Substitutions in a minibinder against a bacterial transcriptional regulator

The starting design was a helical minibinder of 83 residues, set against a bacterial transcriptional regulator. Every structure and outcome described here was computed rather than measured.

Target sequence: MARIRKALPHVPAERTLKVISGRWKVFILYYLRREPHRLSALRKIVPAVSTKVLVQQLRELEEHGIVKREVFAEVPPRVEYSLTRLGTTLGPLLDELCSWGKRHADAVAD

Starting binder sequence: PSVEELLRRYSPDEVVEIFIKEGELDLLIEAIIDLSESDNPKAIEVARQLWKRIEEEGFKDRAREIIKAYNERHAARRAAAAQ

The two are predicted to dock like this:
């Protein structure tokens, strides 16, 4: 955060934006709402992202308590990503963000 | 030495024997998990070979316990970070 002479007022939405802001996080969350995914499946959904970047995005969501990473003892071990209980509460927010984007597609984007 | 470094010099079977002898099976399993998420088919096959040898050595139940603890540590870390 850039330092200024006075602290910015607290706006709770800023916390939310720290959680979901990032180039790929909205896409990751959208697909994890439907079902758990392996890293390889998420790669197919967002093929422009490198594995390193995708893993970092998932790690950040994990650190915020939004995504969980689980390892299953198969041969070889299987790693799945899914939404936590807290993560599922973002569903209505994501829905409204999508609805707003659709409603204003002619006004704000391509 | 890392699992990746040892695999340059030793077979997967030998690497498993080394980590079992040193009492560091949990470190080996963490490396296997990382290999299993690789884009590289050769890394995934190495992960399979390492895991199968762990089972052949009679450590299947121990390996499952280590994975359970791994998952629990990650769950606890998530809960703490969300505070």
């Amino acid at each position: 955060m850039a330092r200024i002479r006075k602290a910015l007022p607290h706006v709770p939405a800023e916390r939310t934006l720290k959680v979901i802001s990032g180039r790929w996080k909205v896409f990751i969350l959208y697909y994890l709402r439907r079902e758990p995914h392996r890293l390889s499946a998420l790669r197919k959904i967002v093929p422009a992202v490198s594995t390193k970047v995708l893993v970092q995005q998932l790690r950040e969501l994990e650190e915020h308590g939004i995504v969980k990473r689980e390892v299953f003892a198969e041969v070889p071990p299987r790693v799945e990503y899914s939404l936590t209980r807290l993560g599922t509460t973002l569903g209505p927010l994501l829905d409204e963000l999508c609805s707003w984007g659709k409603r204003h597609a002619d006004a704000v984007a391509d | 030495p890392s699992v990746e470094e040892l695999l340059r010099r030793y077979s997967p079977d030998e690497v498993v024997e080394i980590f079992i002898k040193e009492g560091e099976l949990d470190l080996l399993i963490e490396a296997i998990i990382d290999l299993s998420e690789s884009d590289n088919p050769k890394a995934i096959e190495v992960a399979r070979q390492l895991w199968k040898r762990i089972e052949e050595e009679g450590f299947k139940d121990r390996a499952r316990e280590i994975i359970k603890a791994y998952n629990e540590r990650h769950a606890a870390r998530r809960a703490a970070a969300a505070q």

The binder's third, fourth and fifth helices gathered around a target hairpin, two strands joined by a loop. Binder Ile33, Ile67 and Tyr70 met the target's Val71, while binder Ile32 and Trp51 lay against the loop's Pro77. Charged side chains reached the target's Arg69 and Glu62. Each mutant was made from, and compared with, the best design so far, the incumbent.

1. Arg78Lys altered a fifth-helix residue that lay against the target's Lys68 and formed a salt bridge with its Glu62. The model suggested that this substitution might make the binder less potent than the incumbent. Lysine only grazed the target's Glu63, so keeping the charge had apparently not been enough to hold the contact with Glu62.

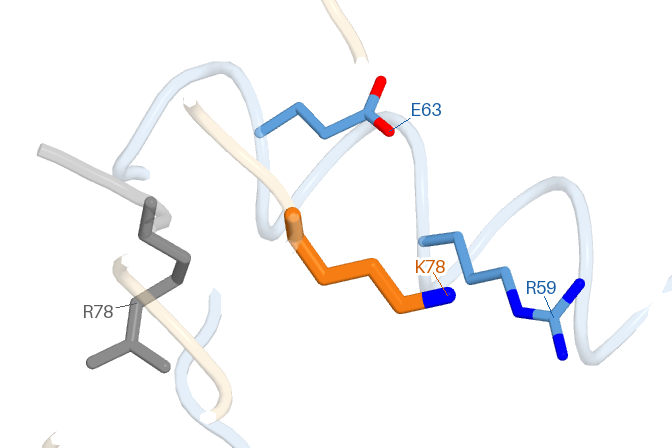
Arg78Lys near target Arg59 and Glu63, with the old binder laid onto the new pose, the old side chain gray, the new one orange and target residues blue. The close-ups each come from a single predicted structure, whose polar contacts are dashed; the description keeps to bonds found in a majority of the models.

2. Ile67Lys/Ala81Val changed two fifth-helix residues: the isoleucine rested on the target's Val71 and Ala73, and the alanine brushed its Glu63. Affinity was estimated to be far lower than the incumbent's, and the complex could not be modelled reliably. A charge against that nonpolar patch was the likelier culprit, although the substitutions were not separated.

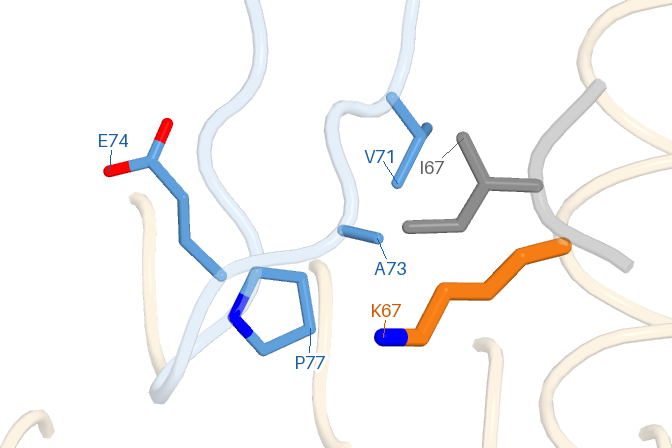
Ile67Lys beside target Val71, Ala73, Glu74 and Pro77.

3. Glu37Gln/Ala82Asp replaced a loop glutamate that paired with the target's Arg69, touched its Val79 and hydrogen-bonded to its Tyr81, along with an alanine skimming target residues Glu63 to Gly65. The predicted interaction was weakened, and the binder's placement became uncertain. Neutral glutamine could not form the salt bridge, and the new aspartate might have repelled Glu63.

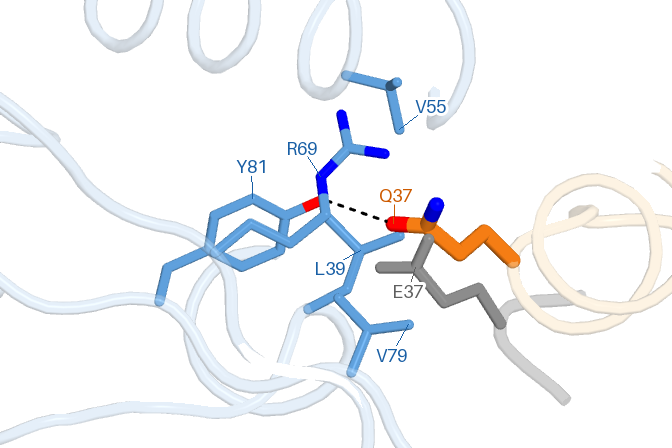
Glu37Gln among target Leu39, Arg69, Val79 and Tyr81.

4. Arg48Ile affected a fourth-helix residue lying across the target's Val75 and Pro76. By prediction, it left the binder about as potent as the incumbent, which stayed. Isoleucine kept the contact with Pro76, and binder Ser36 settled against target Pro77. Nonpolar contact seemed sufficient here, without any charge.

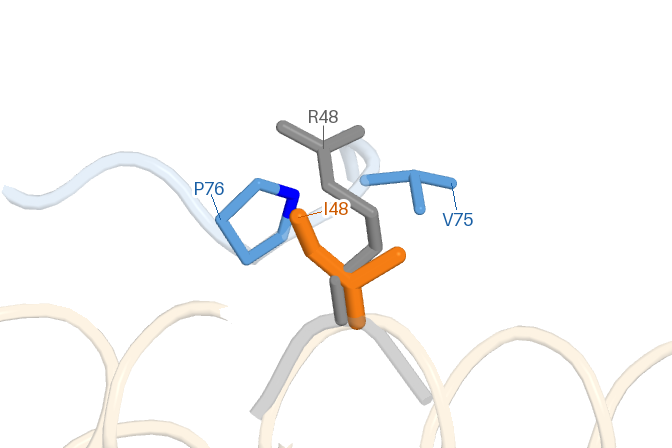
Arg48Ile next to target Val75 and Pro76.

5. Arg64Lys exchanged a fifth-helix side chain that leaned on the target's Ala73. The mutant's estimated affinity was close to the incumbent's, and it was not adopted. Lysine hardly reached Ala73, suggesting that this contact contributed little.

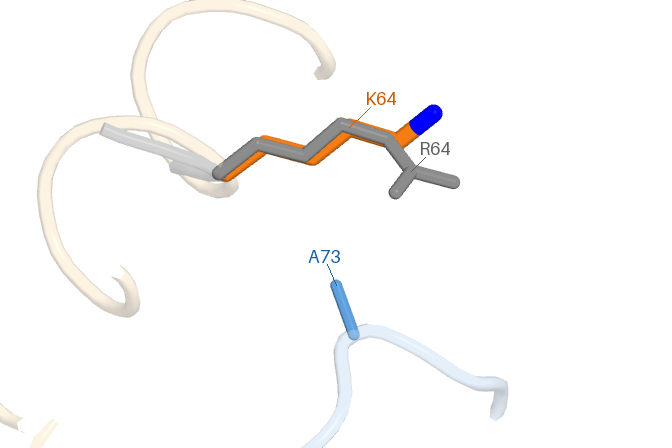
Arg64Lys near target Ala73.

6. Glu55Tyr/Ile67Thr changed a fourth-helix glutamate at the fringe of the target's Val75 and the isoleucine covering its Val71 and Ala73. The modelled interaction was greatly weakened, with no dependable arrangement of the two chains. Smaller, more polar threonine would plausibly cover that patch poorly, though the bulky tyrosine could have shared the blame.

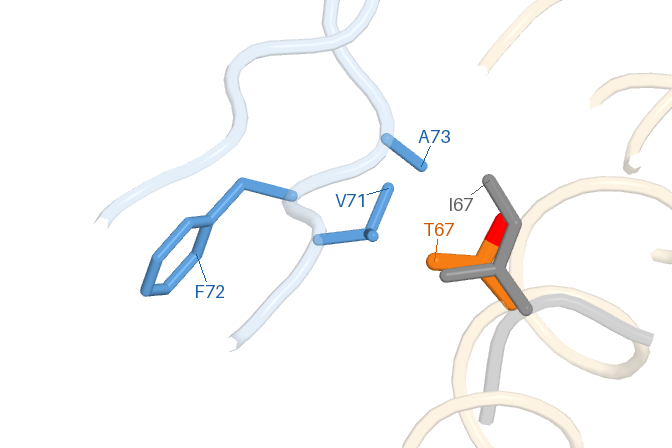
Ile67Thr beside target Val71, Phe72 and Ala73.

7. Ile32Leu/Arg78Lys combined a change in the third helix, where isoleucine touched the target's Pro77, with replacement of the arginine paired with its Glu62. Predicted potency fell below the incumbent's, and the docking was uncertain. Because Arg78Lys had already lost ground alone, this said little about leucine.

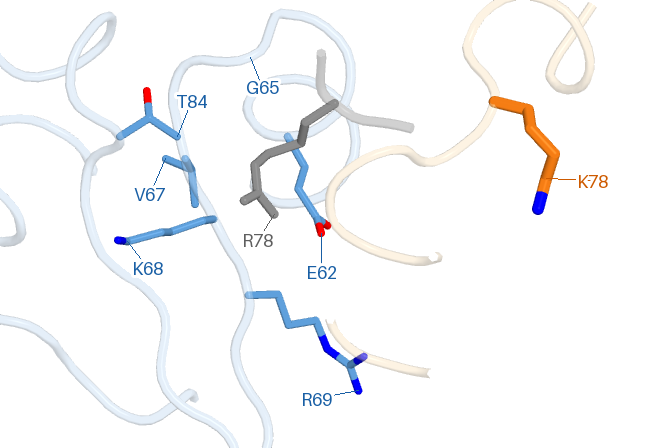
Arg78Lys near target Glu62, Gly65 and Lys68, with the mutant laid onto the earlier design's pose.

8. Asp39Gln/Arg78Leu removed a loop aspartate hydrogen-bonded to the target's Thr51 and the arginine that met its Glu62 and Lys68. Affinity was estimated to be near the incumbent's, and neither substitution was kept. Glutamine only brushed the target's Arg43 and Thr51, but leucine lay against Glu62, and binder Ile67 gained contact with target Pro77. The salt bridge from position 78 thus appeared dispensable in this combination, perhaps because leucine, unlike lysine, stayed against Glu62.

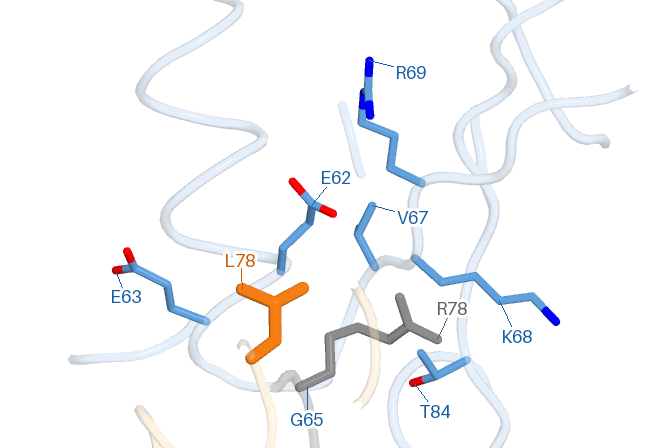
Arg78Leu near target Glu62, Glu63 and Lys68.

9. Asn71His replaced a fifth-helix asparagine that touched the target's Glu70 and Val71 and hydrogen-bonded to the backbone of that valine. The predicted interaction was severely weakened, and no trustworthy binding geometry emerged. A backbone partner demands precise distance and direction, which the larger imidazole ring probably could not supply.

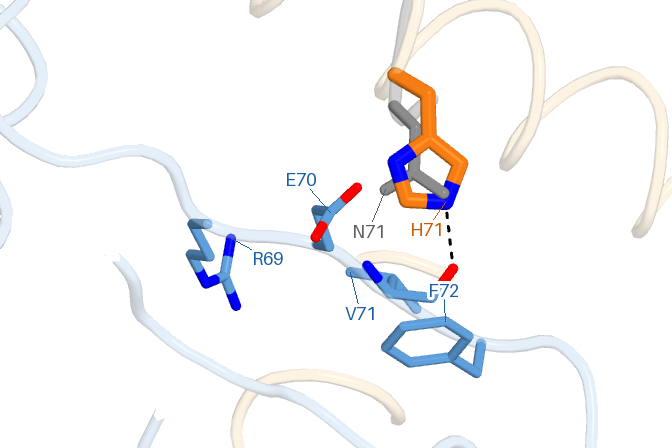
Asn71His alongside target Arg69, Glu70, Val71 and Phe72.

10. Asn40Asp/Trp51Tyr changed a loop residue with no lasting target contact and a fourth-helix tryptophan resting on the target's Ala73, Val75 and Pro77. The model indicated that the pair might make the binder more potent, and this mutant became the incumbent. Tyrosine lay against target Glu74, Val75 and Pro77, while binder Lys52 lost its contact with Val75 and Asp40 still made no steady contact. The smaller ring may have fitted the loop better, but an indirect effect of the aspartate could not be excluded.

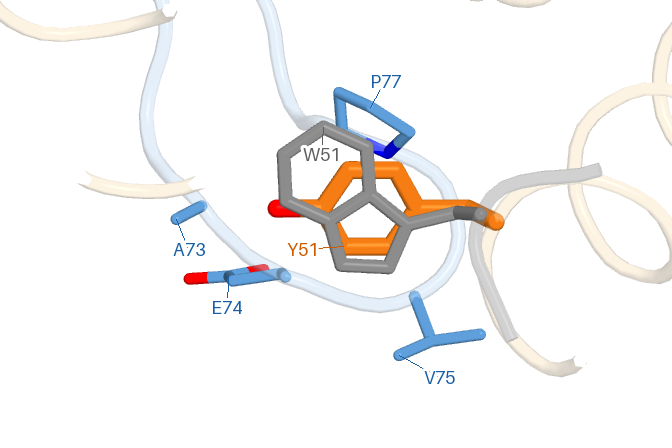
Trp51Tyr against target Ala73, Glu74, Val75 and Pro77.

11. Tyr51Leu/Ile67Phe exchanged that tyrosine, on the target's Glu74, Val75 and Pro77, and the isoleucine on its Val71 and Ala73. Estimated affinity dropped far below the incumbent's, and the model could not place the binder with confidence. Both positions remained hydrophobic, so shape was the likely problem: leucine lacked a flat ring, and phenylalanine may have been too large.

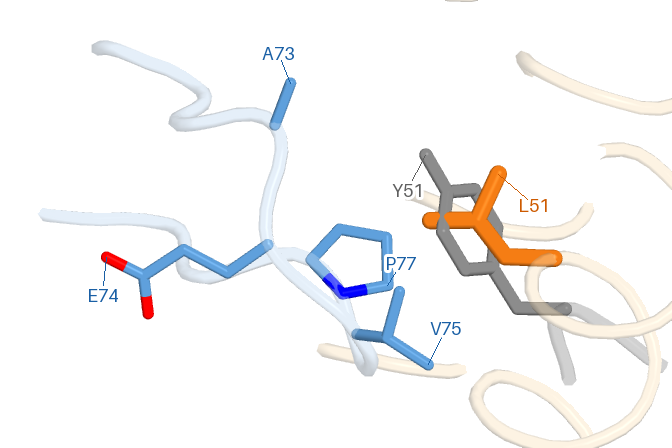
Tyr51Leu beside target Ala73, Glu74, Val75 and Pro77.

12. His74Arg altered a fifth-helix histidine that hydrogen-bonded to the target's Glu62. The predicted interaction was strengthened, and the substitution was carried forward. Arginine formed a salt bridge with Glu62 and lay against the target's Arg69. The new ion pair and added contact apparently outweighed having two positive charges close together.

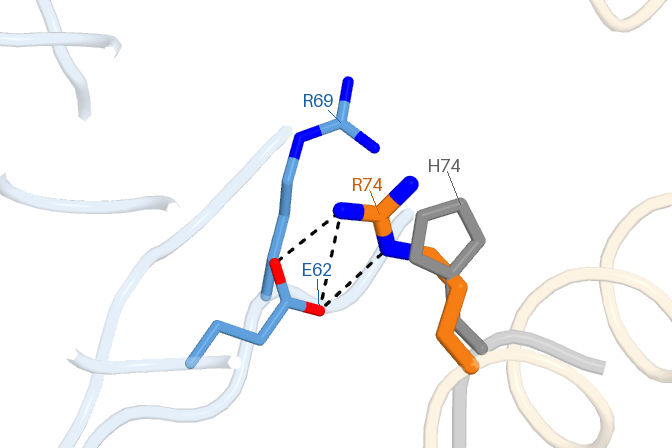
His74Arg with target Glu62 and Arg69.

13. Ile32Tyr/Glu37Arg replaced the isoleucine on the target's Pro77 and the glutamate engaging its Arg69, Val79 and Tyr81. The pair was predicted to make the binder much less potent than the incumbent, and the modelled complex was unreliable. Reversing the charge probably turned attraction to Arg69 into repulsion, and tyrosine may also have crowded the loop.

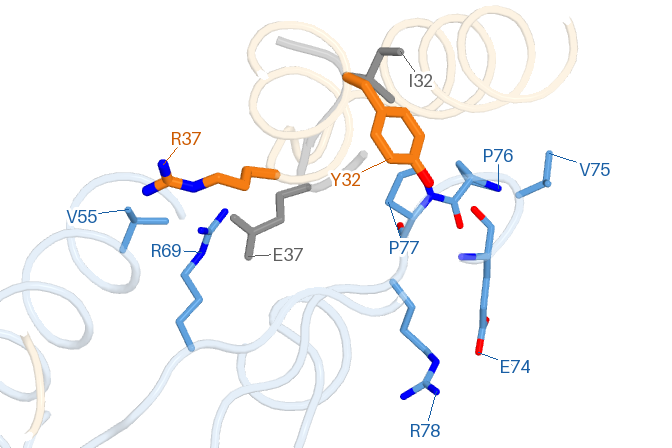
Ile32Tyr/Glu37Arg near target Arg69, Pro76 and Pro77, with the mutant laid onto the earlier design's pose.

14. Glu37Asp/Glu55Ile shortened the acid that met the target's Arg69, Val79 and Tyr81, and replaced the glutamate grazing its Val75. Affinity was estimated to be higher than the incumbent's, and both substitutions were retained. Aspartate preserved the salt bridge, the hydrogen bond and the packing, while isoleucine still only grazed Val75. Binder Asp34 gained a salt bridge to Arg69, and binder Asp39 reached target Ser40. The shorter acid may have let its neighbours approach, though neither substitution was tested alone.

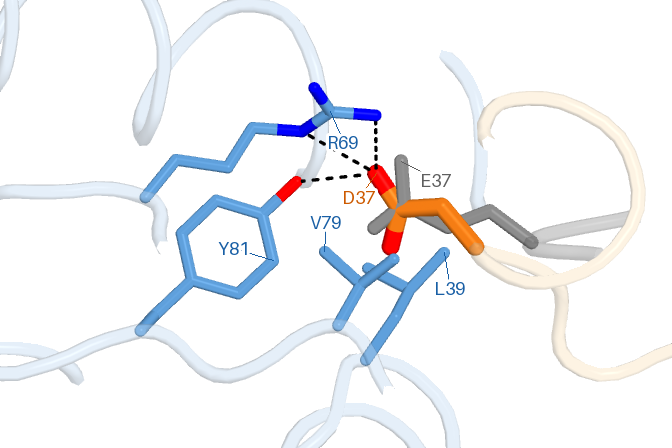
Glu37Asp among target Leu39, Arg69, Val79 and Tyr81.

15. Ile33Lys changed a third-helix residue resting on the target's Val71. The modelled interaction was greatly weakened. Lysine still touched Val71, and binder Ser36 and Asp37 gained packing against target Pro77 and Arg69, respectively. However, binder Arg74, Arg78 and Ala81 lost their respective packing against target Arg69, Gly65 and Glu63. A positive charge at a nonpolar site near Arg69 was probably costly, and it seemed to disturb the fifth helix too.

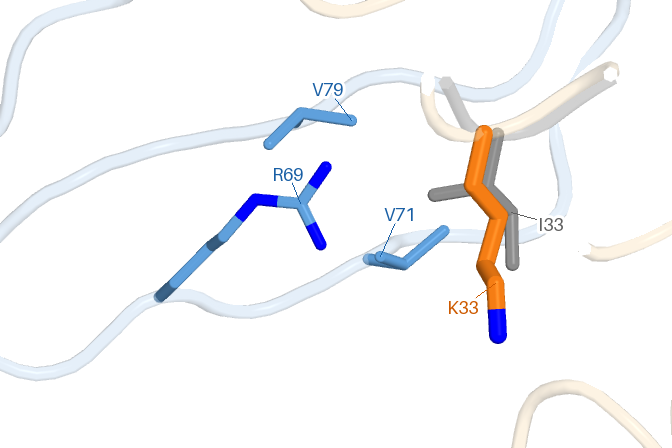
Ile33Lys near target Arg69, Val71 and Val79.

16. Pro1Ser altered the binder's first residue, which had no persistent contact with the target. Predicted potency was about equal to that of the incumbent, which stayed. Serine made no steady contact either, as suited a position outside the interface.

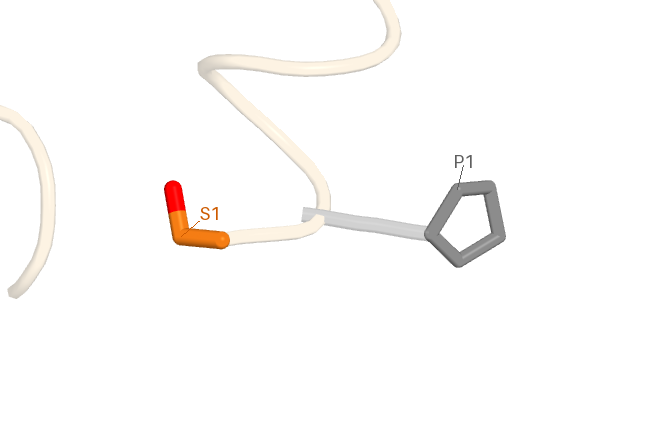
Pro1Ser, with the old binder laid onto the new pose and no target residue close enough to draw.

17. Ser36Ala/Asp37Ile removed a third-helix hydroxyl bonded to the backbone of the target's Pro77 and the acid engaging its Arg69, Val79 and Tyr81. Affinity was estimated to be far lower than the incumbent's, and no convincing placement was found. Neither new side chain could make those polar bonds, which likely explained the loss, though their separate costs were unknown.

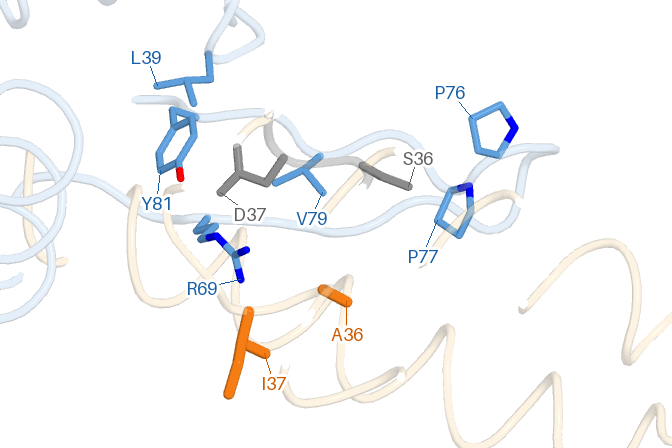
Ser36Ala/Asp37Ile near target Arg69, Pro77, Val79 and Tyr81, with the mutant laid onto the earlier design's pose.

The best design overall was mutant 14, carrying Glu37Asp/Asn40Asp/Trp51Tyr/Glu55Ile/His74Arg. It was predicted to bind far better than the starting design, with a confidently modelled interface.

Final binder sequence: PSVEELLRRYSPDEVVEIFIKEGELDLLIEAIIDLSDSDDPKAIEVARQLYKRIIEEGFKDRAREIIKAYNERRAARRAAAAQ

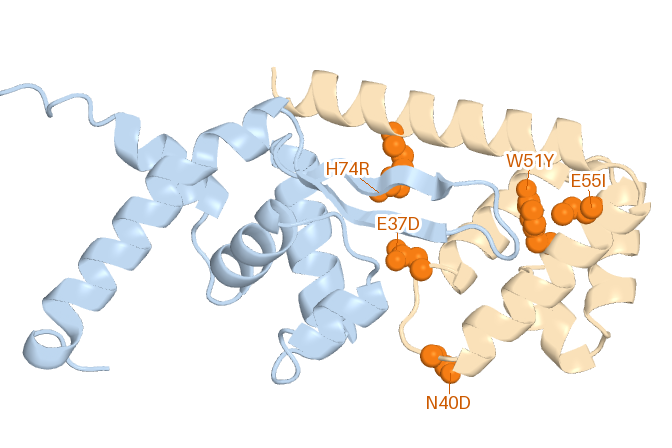
The whole final complex, with the target pale blue, the binder pale orange and side chains differing from the start shown as orange spheres.

The predictions favored a close-fitting nonpolar surface against the target's hairpin: isoleucines at binder positions 32, 33 and 67, covering target Val71, Ala73 and Pro77, and an aromatic ring at binder position 51, tyrosine in the best design. Around these, they favored binder Asn71 and Ser36 bonding to the target's backbone, binder Asp34 and Asp37 facing target Arg69, and binder Arg74 and Arg78 facing target Glu62. Binder positions 1, 48 and 64 tolerated the substitutions tried.

The clearest things to avoid, each tested alone, were lysine at binder position 33, histidine at 71 and, less severely, lysine at 78. Every mutant that replaced binder Ile32 or Ile67, or removed the acid at 37, also had lower predicted affinity, although each carried a second substitution.